Scientist: The surface this nanobody covers, on a PAS domain-containing protein from Desulfovibrionaceae, combines helices, strands and loops, with leucines and methionines alongside acidic side chains.

The target sequence is: MAHVQPEILESFKLMWNLYPSPVFLVHKDRDILATNKAAQGLGINAGIKCHSLCENQKVCPGCKANVSLKKNEGVRQLAFSSYSNMFMDGYWIPVDGVDDVYVHFGNDITEYVKPELLEGQK

The starting nanobody, numbered sequentially along its chain, is: QWQLVESGGGLVQAGGSLRLSCTASGFVRGIFTWGWYRQTAGNEREWVAFITGGTVTEYADSVKGRFTISRDNAKNTVYLQMNSLKPEDTAVYYCAAITWNSPTEDHWGQGTPVTVSS

Predicted complex (target, then binder):
């Protein structure tokens, strides 16, 4: 299992623990290193691969973690999640000054998507 | 608003099997975690199993190897396959659901009774 300095774990919890939607601290090999209170409410804790939460045995479709880490830049991607039936506003954000680690979260924006776009996803 | 409706409970002999179902009715999206709990008279509800996302499952030690949780997202339904049933499994079984948008709020069904006779 991948490791990160304890200070990074504490900083993650300090900044994200009360964010109202699930947030994950993830290593480039897709180990979940930490989760916030909202993610824990869904039963998601450290020690699993993030792609175990999708229907795939490997990197989830549309994952931007490698792009984000290679560029050392935050990446945003809107995508429909057929798994959860949500339009997700997803983010992958490298931890500044820490190699190979990123913050990942997604917010459900389905209620703001025009109805005709929802019809096209059927 | 939406509701959870359990079914599949009943009377079965020890060693037998039952399959419980729980369906979310009405409009709901983003159910990410399903769970099963059970309760006997005078006791607290006992956690039985969770399924989170597509493949992440966890079970109480008392049911490991005998019970299997699964989900069908197209039907908004969770299942509990219960095999090798014992009299100690007698309880009212409740399903629970947790949505992405309200991850600290459990939604509960009305329960389905299971009786395992010796």
């Amino acid at each position: 299992m991948a490791h990160v300095q304890p200070e990074i774990l504490e900083s993650f919890k300090l900044m994200w623990n009360l964010y109202p939607s699930p947030v994950f601290l993830v290593h480039k090999d897709r180990d979940i290193l930490a989760t916030n209170k909202a993610a824990q409410g869904l039963g998601i804790n450290a020690g699993i691969k993030c792609h175990s939460l999708c229907e795939n045995q490997k990197v989830c479709p549309g994952c931007k973690a490698n792009v984000s880490l290679k560029k050392n830049e935050g990446v945003r991607q809107l995508a429909f999640s057929s798994y959860s039936n949500m339009f997700m506003d997803g983010y992958w954000i490298p931890v500044d000054g820490v190699d190979d680690v990123y913050v990942h979260f997604g917010n459900d924006i389905t209620e703001y998507v025009k109805p005709e776009l929802l019809e096209g996803q059927k | 608003q939406w509701q959870l409706v359990e079914s599949g409970g009943g009377l079965v002999q020890a060693g037998g099997s039952l399959r419980l179902s729980c369906t979310a009715s009405g409009f709901v999206r983003g159910i990410f975690t399903w769970g099963w709990y059970r309760q006997t008279a005078g006791n607290e509800r006992e956690w039985v199993a969770f399924i989170t996302g597509g493949t992440v499952t966890e079970y109480a030690d008392s049911v490991k190897g005998r019970f299997t949780i699964s989900r069908d997202n197209a039907k908004n339904t969770v299942y509990l396959q219960m095999n090798s049933l014992k009299p100690e499994d007698t309880a009212v079984y409740y399903c629970a659901a947790i949505t992405w948008n309200s991850p600290t709020e459990d939604h509960w069904g009305q329960g389905t009774p299971v009786t395992v006779s010796s």

How do they meet?

Colleague: All the structures and outcomes here are computed predictions, plausible but not confirmed by measurement. The binder's CDR1 reaches target L42, Y83, S84 and D108. CDR2 lies along target I44, S52 and L53, while CDR3 covers a nonpolar patch including target P22, L42, M86 and M88.

Scientist: With the start as the running best, what does R29K/G53R do?

Colleague: It ranks far worse. Binder R29, in CDR1, originally forms a salt bridge with target D108, and the backbone of binder G53, in CDR2, hydrogen-bonds to target Y83. The mutant cannot be placed reliably, and neither replacement can be blamed alone.

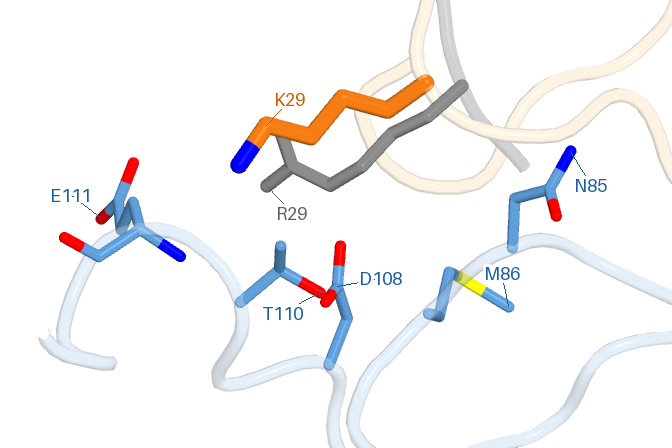
R29K overlaid on the earlier pose near target N85, D108, T110 and E111, with the old side chain gray, the new one orange and target residues blue. Only one of the repeated predictions is pictured each time, with dashes for its possible hydrogen bonds; the text follows the consensus of the predictions, so the two can differ.

Scientist: And R29N by itself?

Colleague: That scores far below the start, with no dependable pose. Asparagine is short and neutral, so it probably cannot reproduce arginine's pairing with target D108 or its contact with T110.

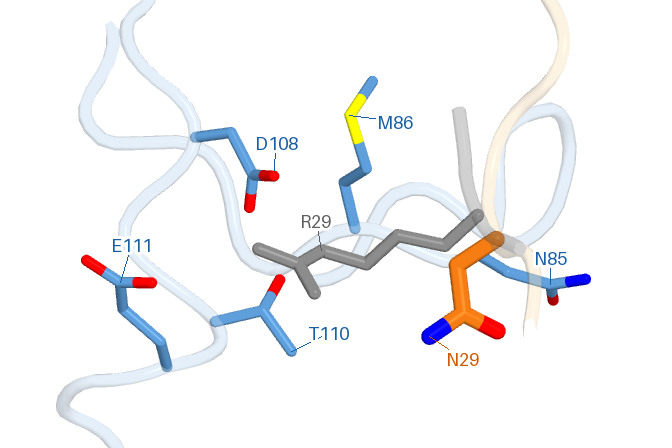
R29N overlaid on the earlier pose, beside target D108, T110 and E111.

Scientist: What about T33Y in CDR1?

Colleague: It is predicted to destabilize the complex greatly. The threonine rests against target L42 and hydrogen-bonds to its backbone. The mutant's placement is uncertain, but a tyrosine ring may be too large for such a close approach.

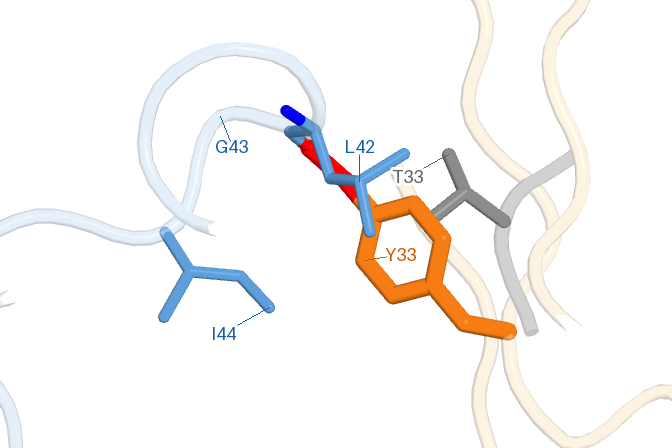
T33Y with target L42, G43 and I44.

Scientist: How does W100G, in CDR3, fare?

Colleague: Far worse than the start in the ranking. The tryptophan contacts target P22, F24, L42, M86 and M88 and hydrogen-bonds to the G106 backbone. Glycine presumably leaves that nonpolar patch uncovered, and no clear pose emerges.

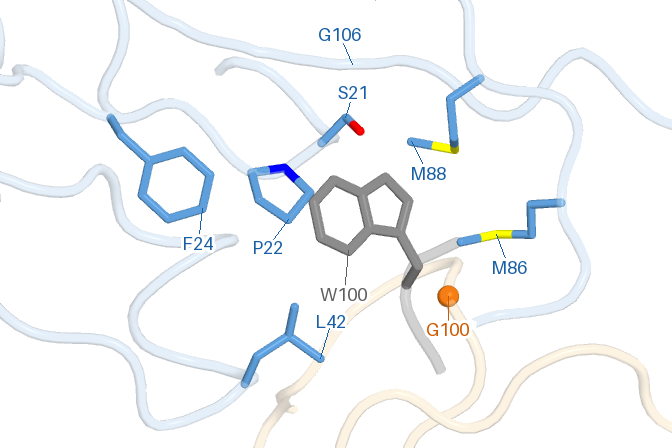
W100G overlaid on the earlier pose, among target P22, F24, M86, M88 and G106.

Scientist: And W100S?

Colleague: It also scores far below the start, without a reliable pose. Serine offers a hydroxyl but little nonpolar surface, which likely makes it a poor substitute for the indole ring.

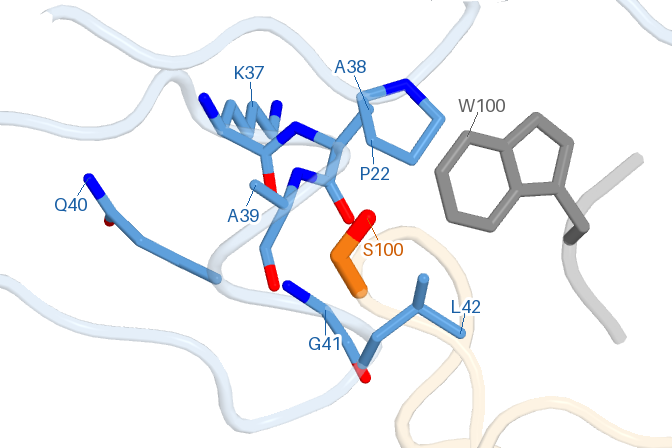
W100S overlaid on the earlier pose, with target P22, A38 and L42.

Scientist: What happens with V56L in CDR2?

Colleague: This mutant ranks better and becomes the running best. Valine touches target S52, whereas the longer leucine meets target L53, which binder F32 stops contacting. Pairing two leucines plausibly buries nonpolar surface more effectively.

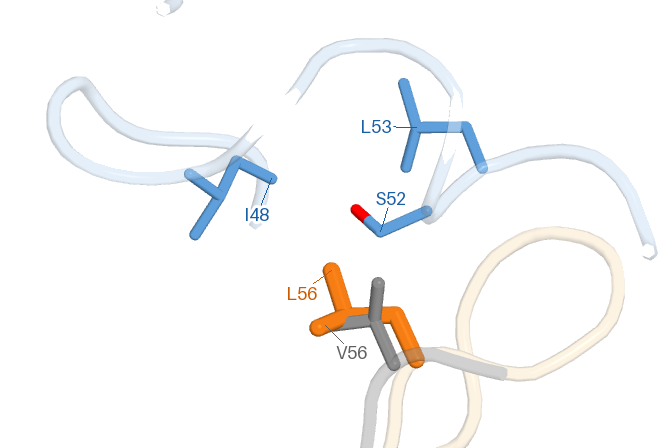
V56L beside target I48, S52 and L53.

Scientist: With V56L carried forward, what does W100V do?

Colleague: It scores far below the running best and has no trustworthy placement. Valine is hydrophobic, but it lacks tryptophan's breadth and its side-chain donor for target G106, so being nonpolar seems insufficient here.

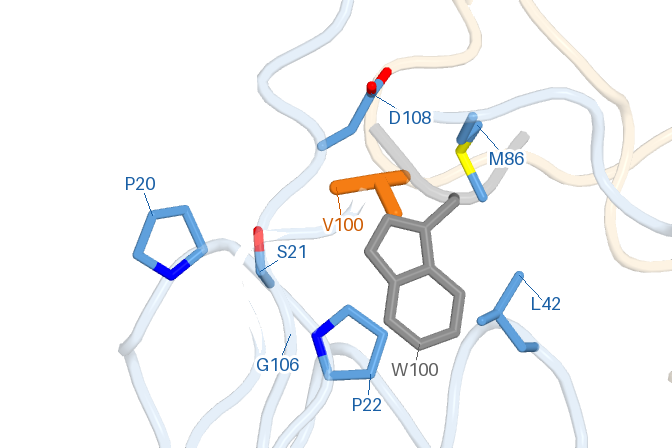
W100V overlaid on the earlier pose, near target P22, L42, M86 and G106.

Scientist: How about T55S in CDR2?

Colleague: It ranks about level, so threonine stays. Both residues hydrogen-bond to the backbone of target S52 and lie against E55, suggesting that threonine's methyl group adds little. Binder W100 also picks up a packing contact with target G106.

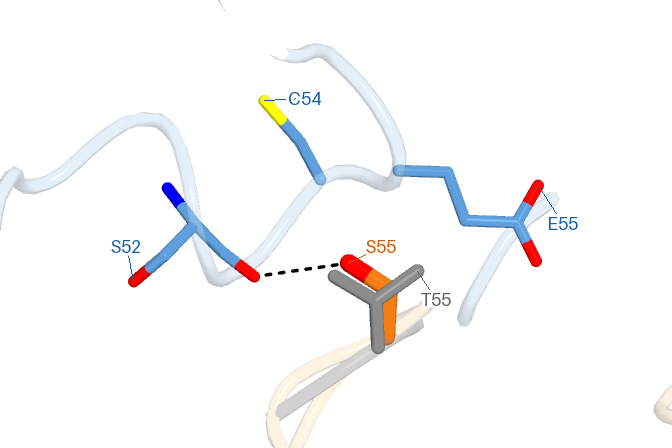
T55S with target S52, C54 and E55.

Scientist: What about L56I/I98L, across CDR2 and CDR3?

Colleague: The pair is predicted to destabilize the complex. Binder L56 and I98 sit against target L53 and L42 respectively, and their replacements only graze them. Hydrogen bonds from binder G54, T55 and N73 to the target backbone disappear, although binder N101 gains one. Side-chain branching appears to matter, but the two effects cannot be separated.

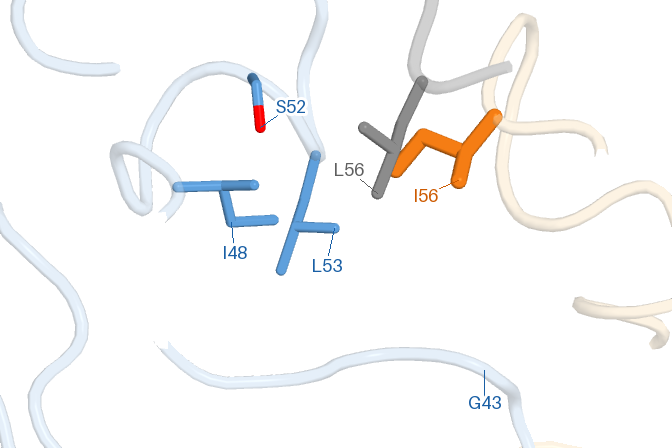
L56I near target G43, I48, S52 and L53.

Scientist: And T55I/N101K?

Colleague: It scores about the same as the running best and is not kept. Binder I55 loses the hydrogen bond to target S52. In CDR3, binder N101 hydrogen-bonds to target D108, while lysine bonds to that residue's backbone and forms a salt bridge with target E111. Binder R29 trades its D108 bridge for a hydrogen bond to target N85, and binder L56 leaves target L53. Gains and losses may cancel.

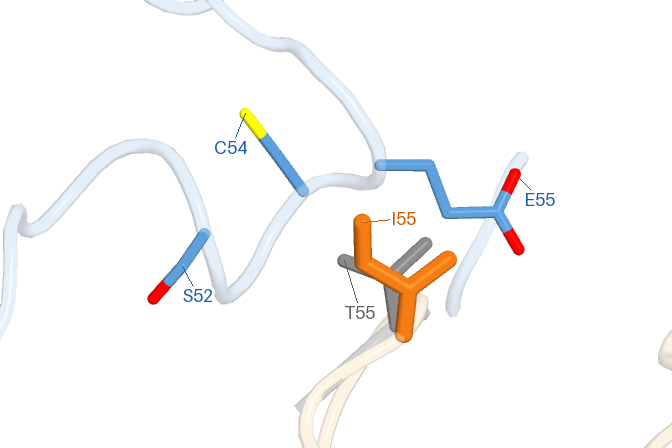
T55I alongside target S52, C54 and E55.

Scientist: What comes of F32I/G54I, in CDR1 and CDR2?

Colleague: It is predicted to stabilize the complex, and both replacements join the running best. Binder I54 keeps glycine's backbone hydrogen bond with target L53 and adds contacts with target C54, E55 and Y83. Binder I32 retains target L42 but gives up phenylalanine's contacts with I44 and Y83, while binder W100 loses target F24 and L42. The added packing may outweigh these losses, though neither replacement is assessed alone.

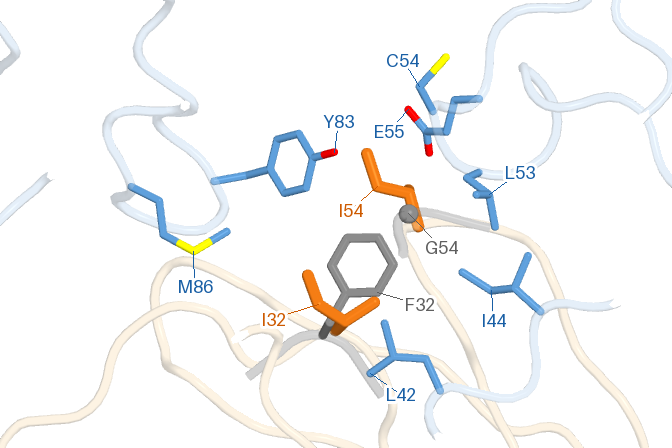
F32I/G54I with target L42, I44, L53, C54, E55 and Y83.

Scientist: From there, what does G53A do?

Colleague: It ranks far worse, and no convincing pose results. The binder's glycine only brushes target L53, so its contacts do not explain this. Perhaps there is no room for a side chain, or the loop needs a backbone shape that glycine allows. Either would fit the earlier mutant containing G53R.

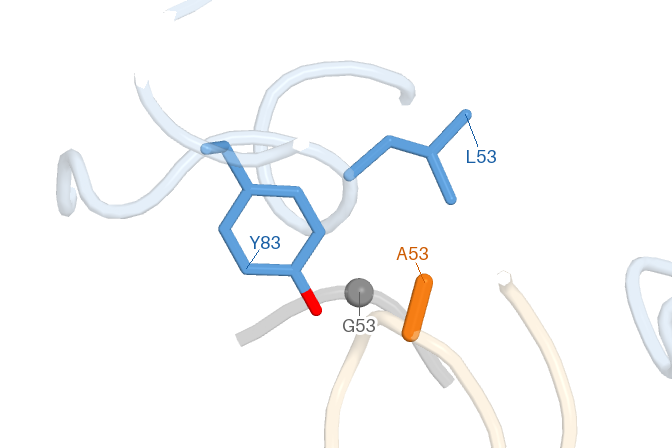
G53A near target L53 and Y83.

Scientist: How does R29K/P103K compare?

Colleague: It scores far below the running best. Binder K29 preserves the salt bridge with target D108 and the T110 contact but loses N85 and M86. In CDR3, proline sits against target A38 and L42, whereas lysine merely skims target P20. Binder N101 also stops packing against target D108. Either replacement could be responsible, and keeping the bridge does not rescue the pair.

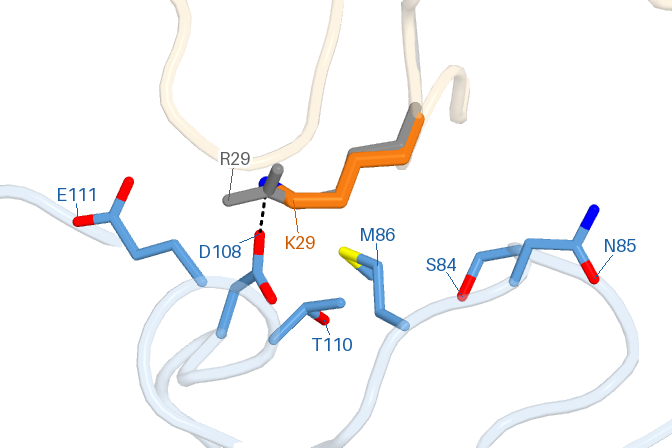
R29K with target N85, M86, D108 and T110.

Scientist: What about T52I in CDR2?

Colleague: That scores above the running best and is carried forward. Threonine hydrogen-bonds to the backbone of target L42 and touches I44. Isoleucine gives up that bond but nestles against target G43, I44 and L53. On this nonpolar stretch, broader packing is apparently worth more than the hydrogen bond.

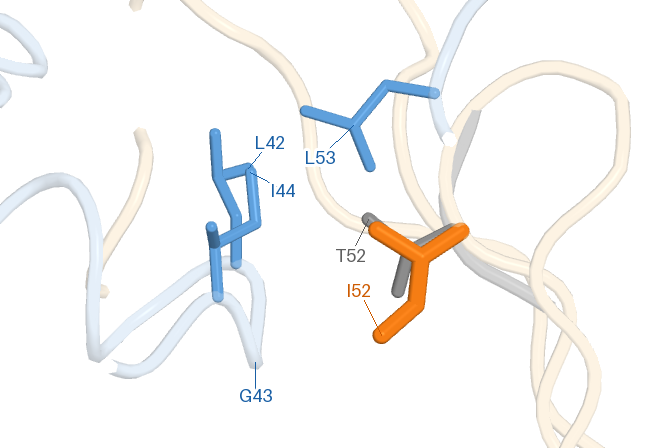
T52I among target L42, G43, I44 and L53.

Scientist: And G30W/W100Y?

Colleague: Together they are predicted to destabilize the complex strongly. Binder Y100 retains tryptophan's contacts, including the hydrogen bond to target G106. In CDR1, binder W30 exchanges glycine's backbone hydrogen bond with target S84 for contacts with target L53, Y83, S84 and M86. Meanwhile binder I52 loses target I44 and L53, and binder R29 loses target T110. The new bulk may displace its neighbours, but the tyrosine could contribute too.

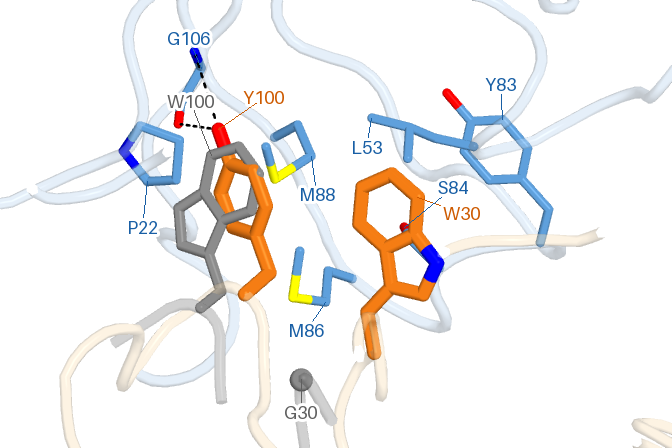
G30W/W100Y with target P22, L53, Y83, S84, M86, M88 and G106.

Scientist: What does R29A do?

Colleague: It ranks worse. In the running best, arginine forms salt bridges with target D108 and E111 and lies along N85, M86 and T110. Alanine makes only glancing contact with target S84, N85 and M86, so the cost probably reflects both lost charge and lost reach.

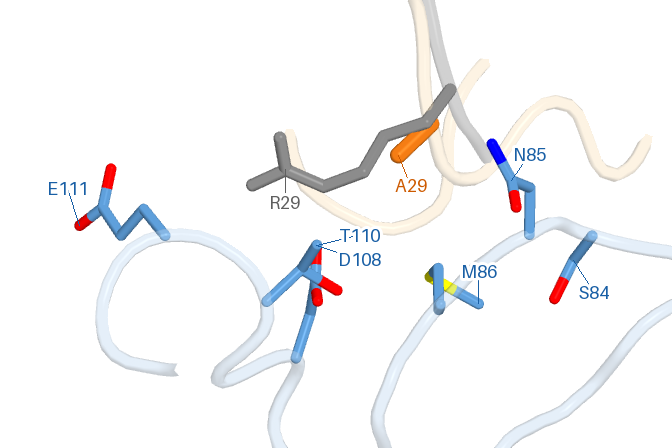
R29A beside target S84, N85, M86, D108 and E111.

Scientist: How about W100V/N101K?

Colleague: This mutant scores far below the running best. Valine keeps target P22 and M86 but loses M88 and G106, including the hydrogen bond. Lysine gives up asparagine's bond to target D108 and finds no lasting partner. W100V alone also ranks far worse in an earlier background, making it the likelier cause.

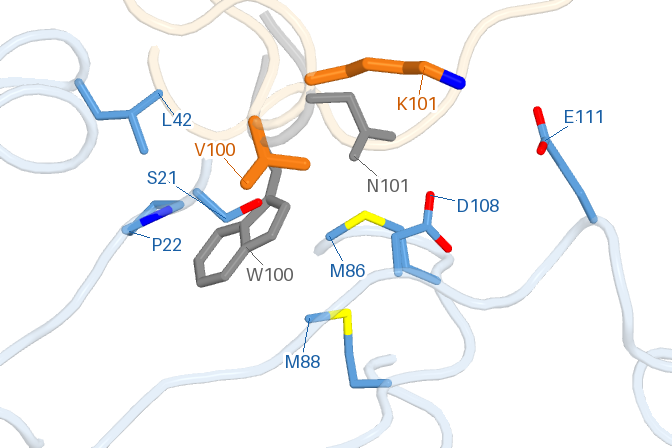
W100V/N101K with target P22, M86, M88, D108 and E111.

Scientist: And R29F?

Colleague: It ranks far worse. Of arginine's partners, phenylalanine keeps only target T110, and the salt bridges vanish. New contacts from binder N73 to target Y83 and from binder W100 to target F24 do not compensate. A bulky nonpolar ring may suit this acidic patch even less than a small alanine does.

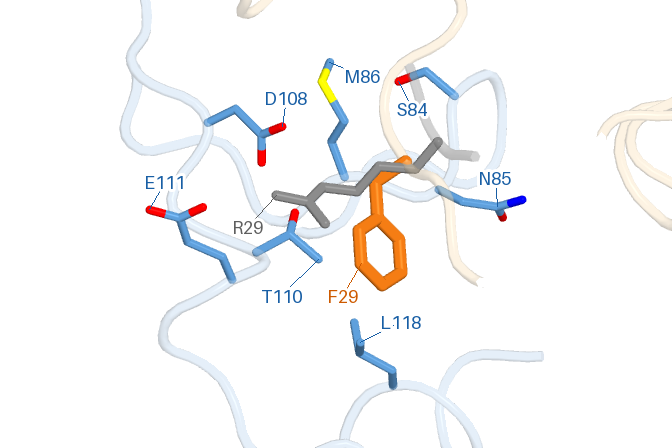
R29F near target N85, M86, D108, T110 and E111.

Scientist: What happens with P103Y/T104D in CDR3?

Colleague: It scores below the running best. Tyrosine contacts target K37, A38 and G41 but loses proline's contact with L42. Binder T104 only grazes target K37, and aspartate forms no steady contact despite its complementary charge. Leaving target L42 may be the cost, though the pair does not isolate it.

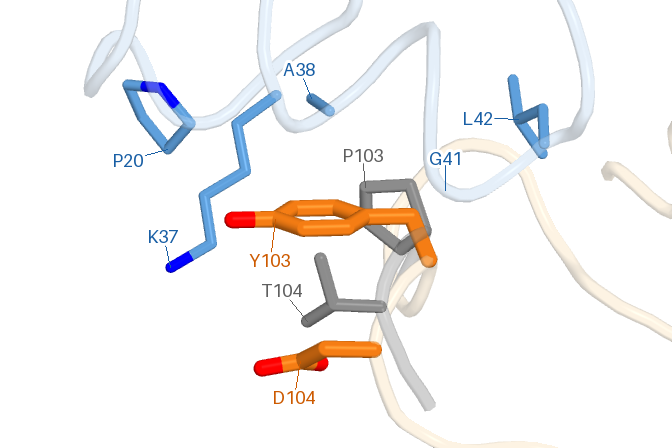
P103Y/T104D with target K37, A38, G41 and L42.

Scientist: Which design is best overall?

Colleague: The one carrying F32I/T52I/G54I/V56L. It ranks far better than the start, and its interface is predicted with confidence.

Its sequence is: QWQLVESGGGLVQAGGSLRLSCTASGFVRGIITWGWYRQTAGNEREWVAFIIGITLTEYADSVKGRFTISRDNAKNTVYLQMNSLKPEDTAVYYCAAITWNSPTEDHWGQGTPVTVSS

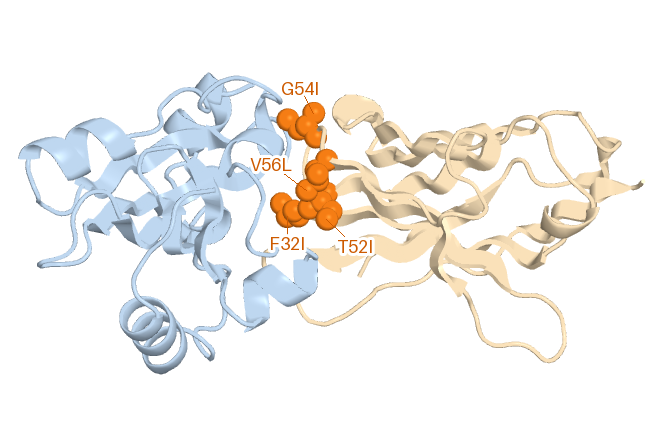
The whole final complex, with the target pale blue, the binder pale orange and the side chains of F32I/T52I/G54I/V56L as orange spheres.

Scientist: What does this target want from a binder?

Colleague: The predictions favor aliphatic side chains in CDR2, with binder I52 and L56 around target L53, and binder I54 against target C54 and Y83. Support for I54 comes only together with binder I32, which joins I98 and P103 around target L42. They also favor tryptophan at binder position 100, spanning target P22, M86 and M88 and bonding to the G106 backbone, and arginine at binder position 29, facing target D108 and E111.

Elsewhere on the binder, they favor keeping G53 and T33, and more tentatively G30 and N101, while position 55 accepts serine as well as threonine. They argue against shrinking W100, removing the charge of R29, adding a side chain at position 53 or placing tyrosine at 33. Added hydrophobic surface is expected to help where its shape fits, chiefly around target I44 and L53.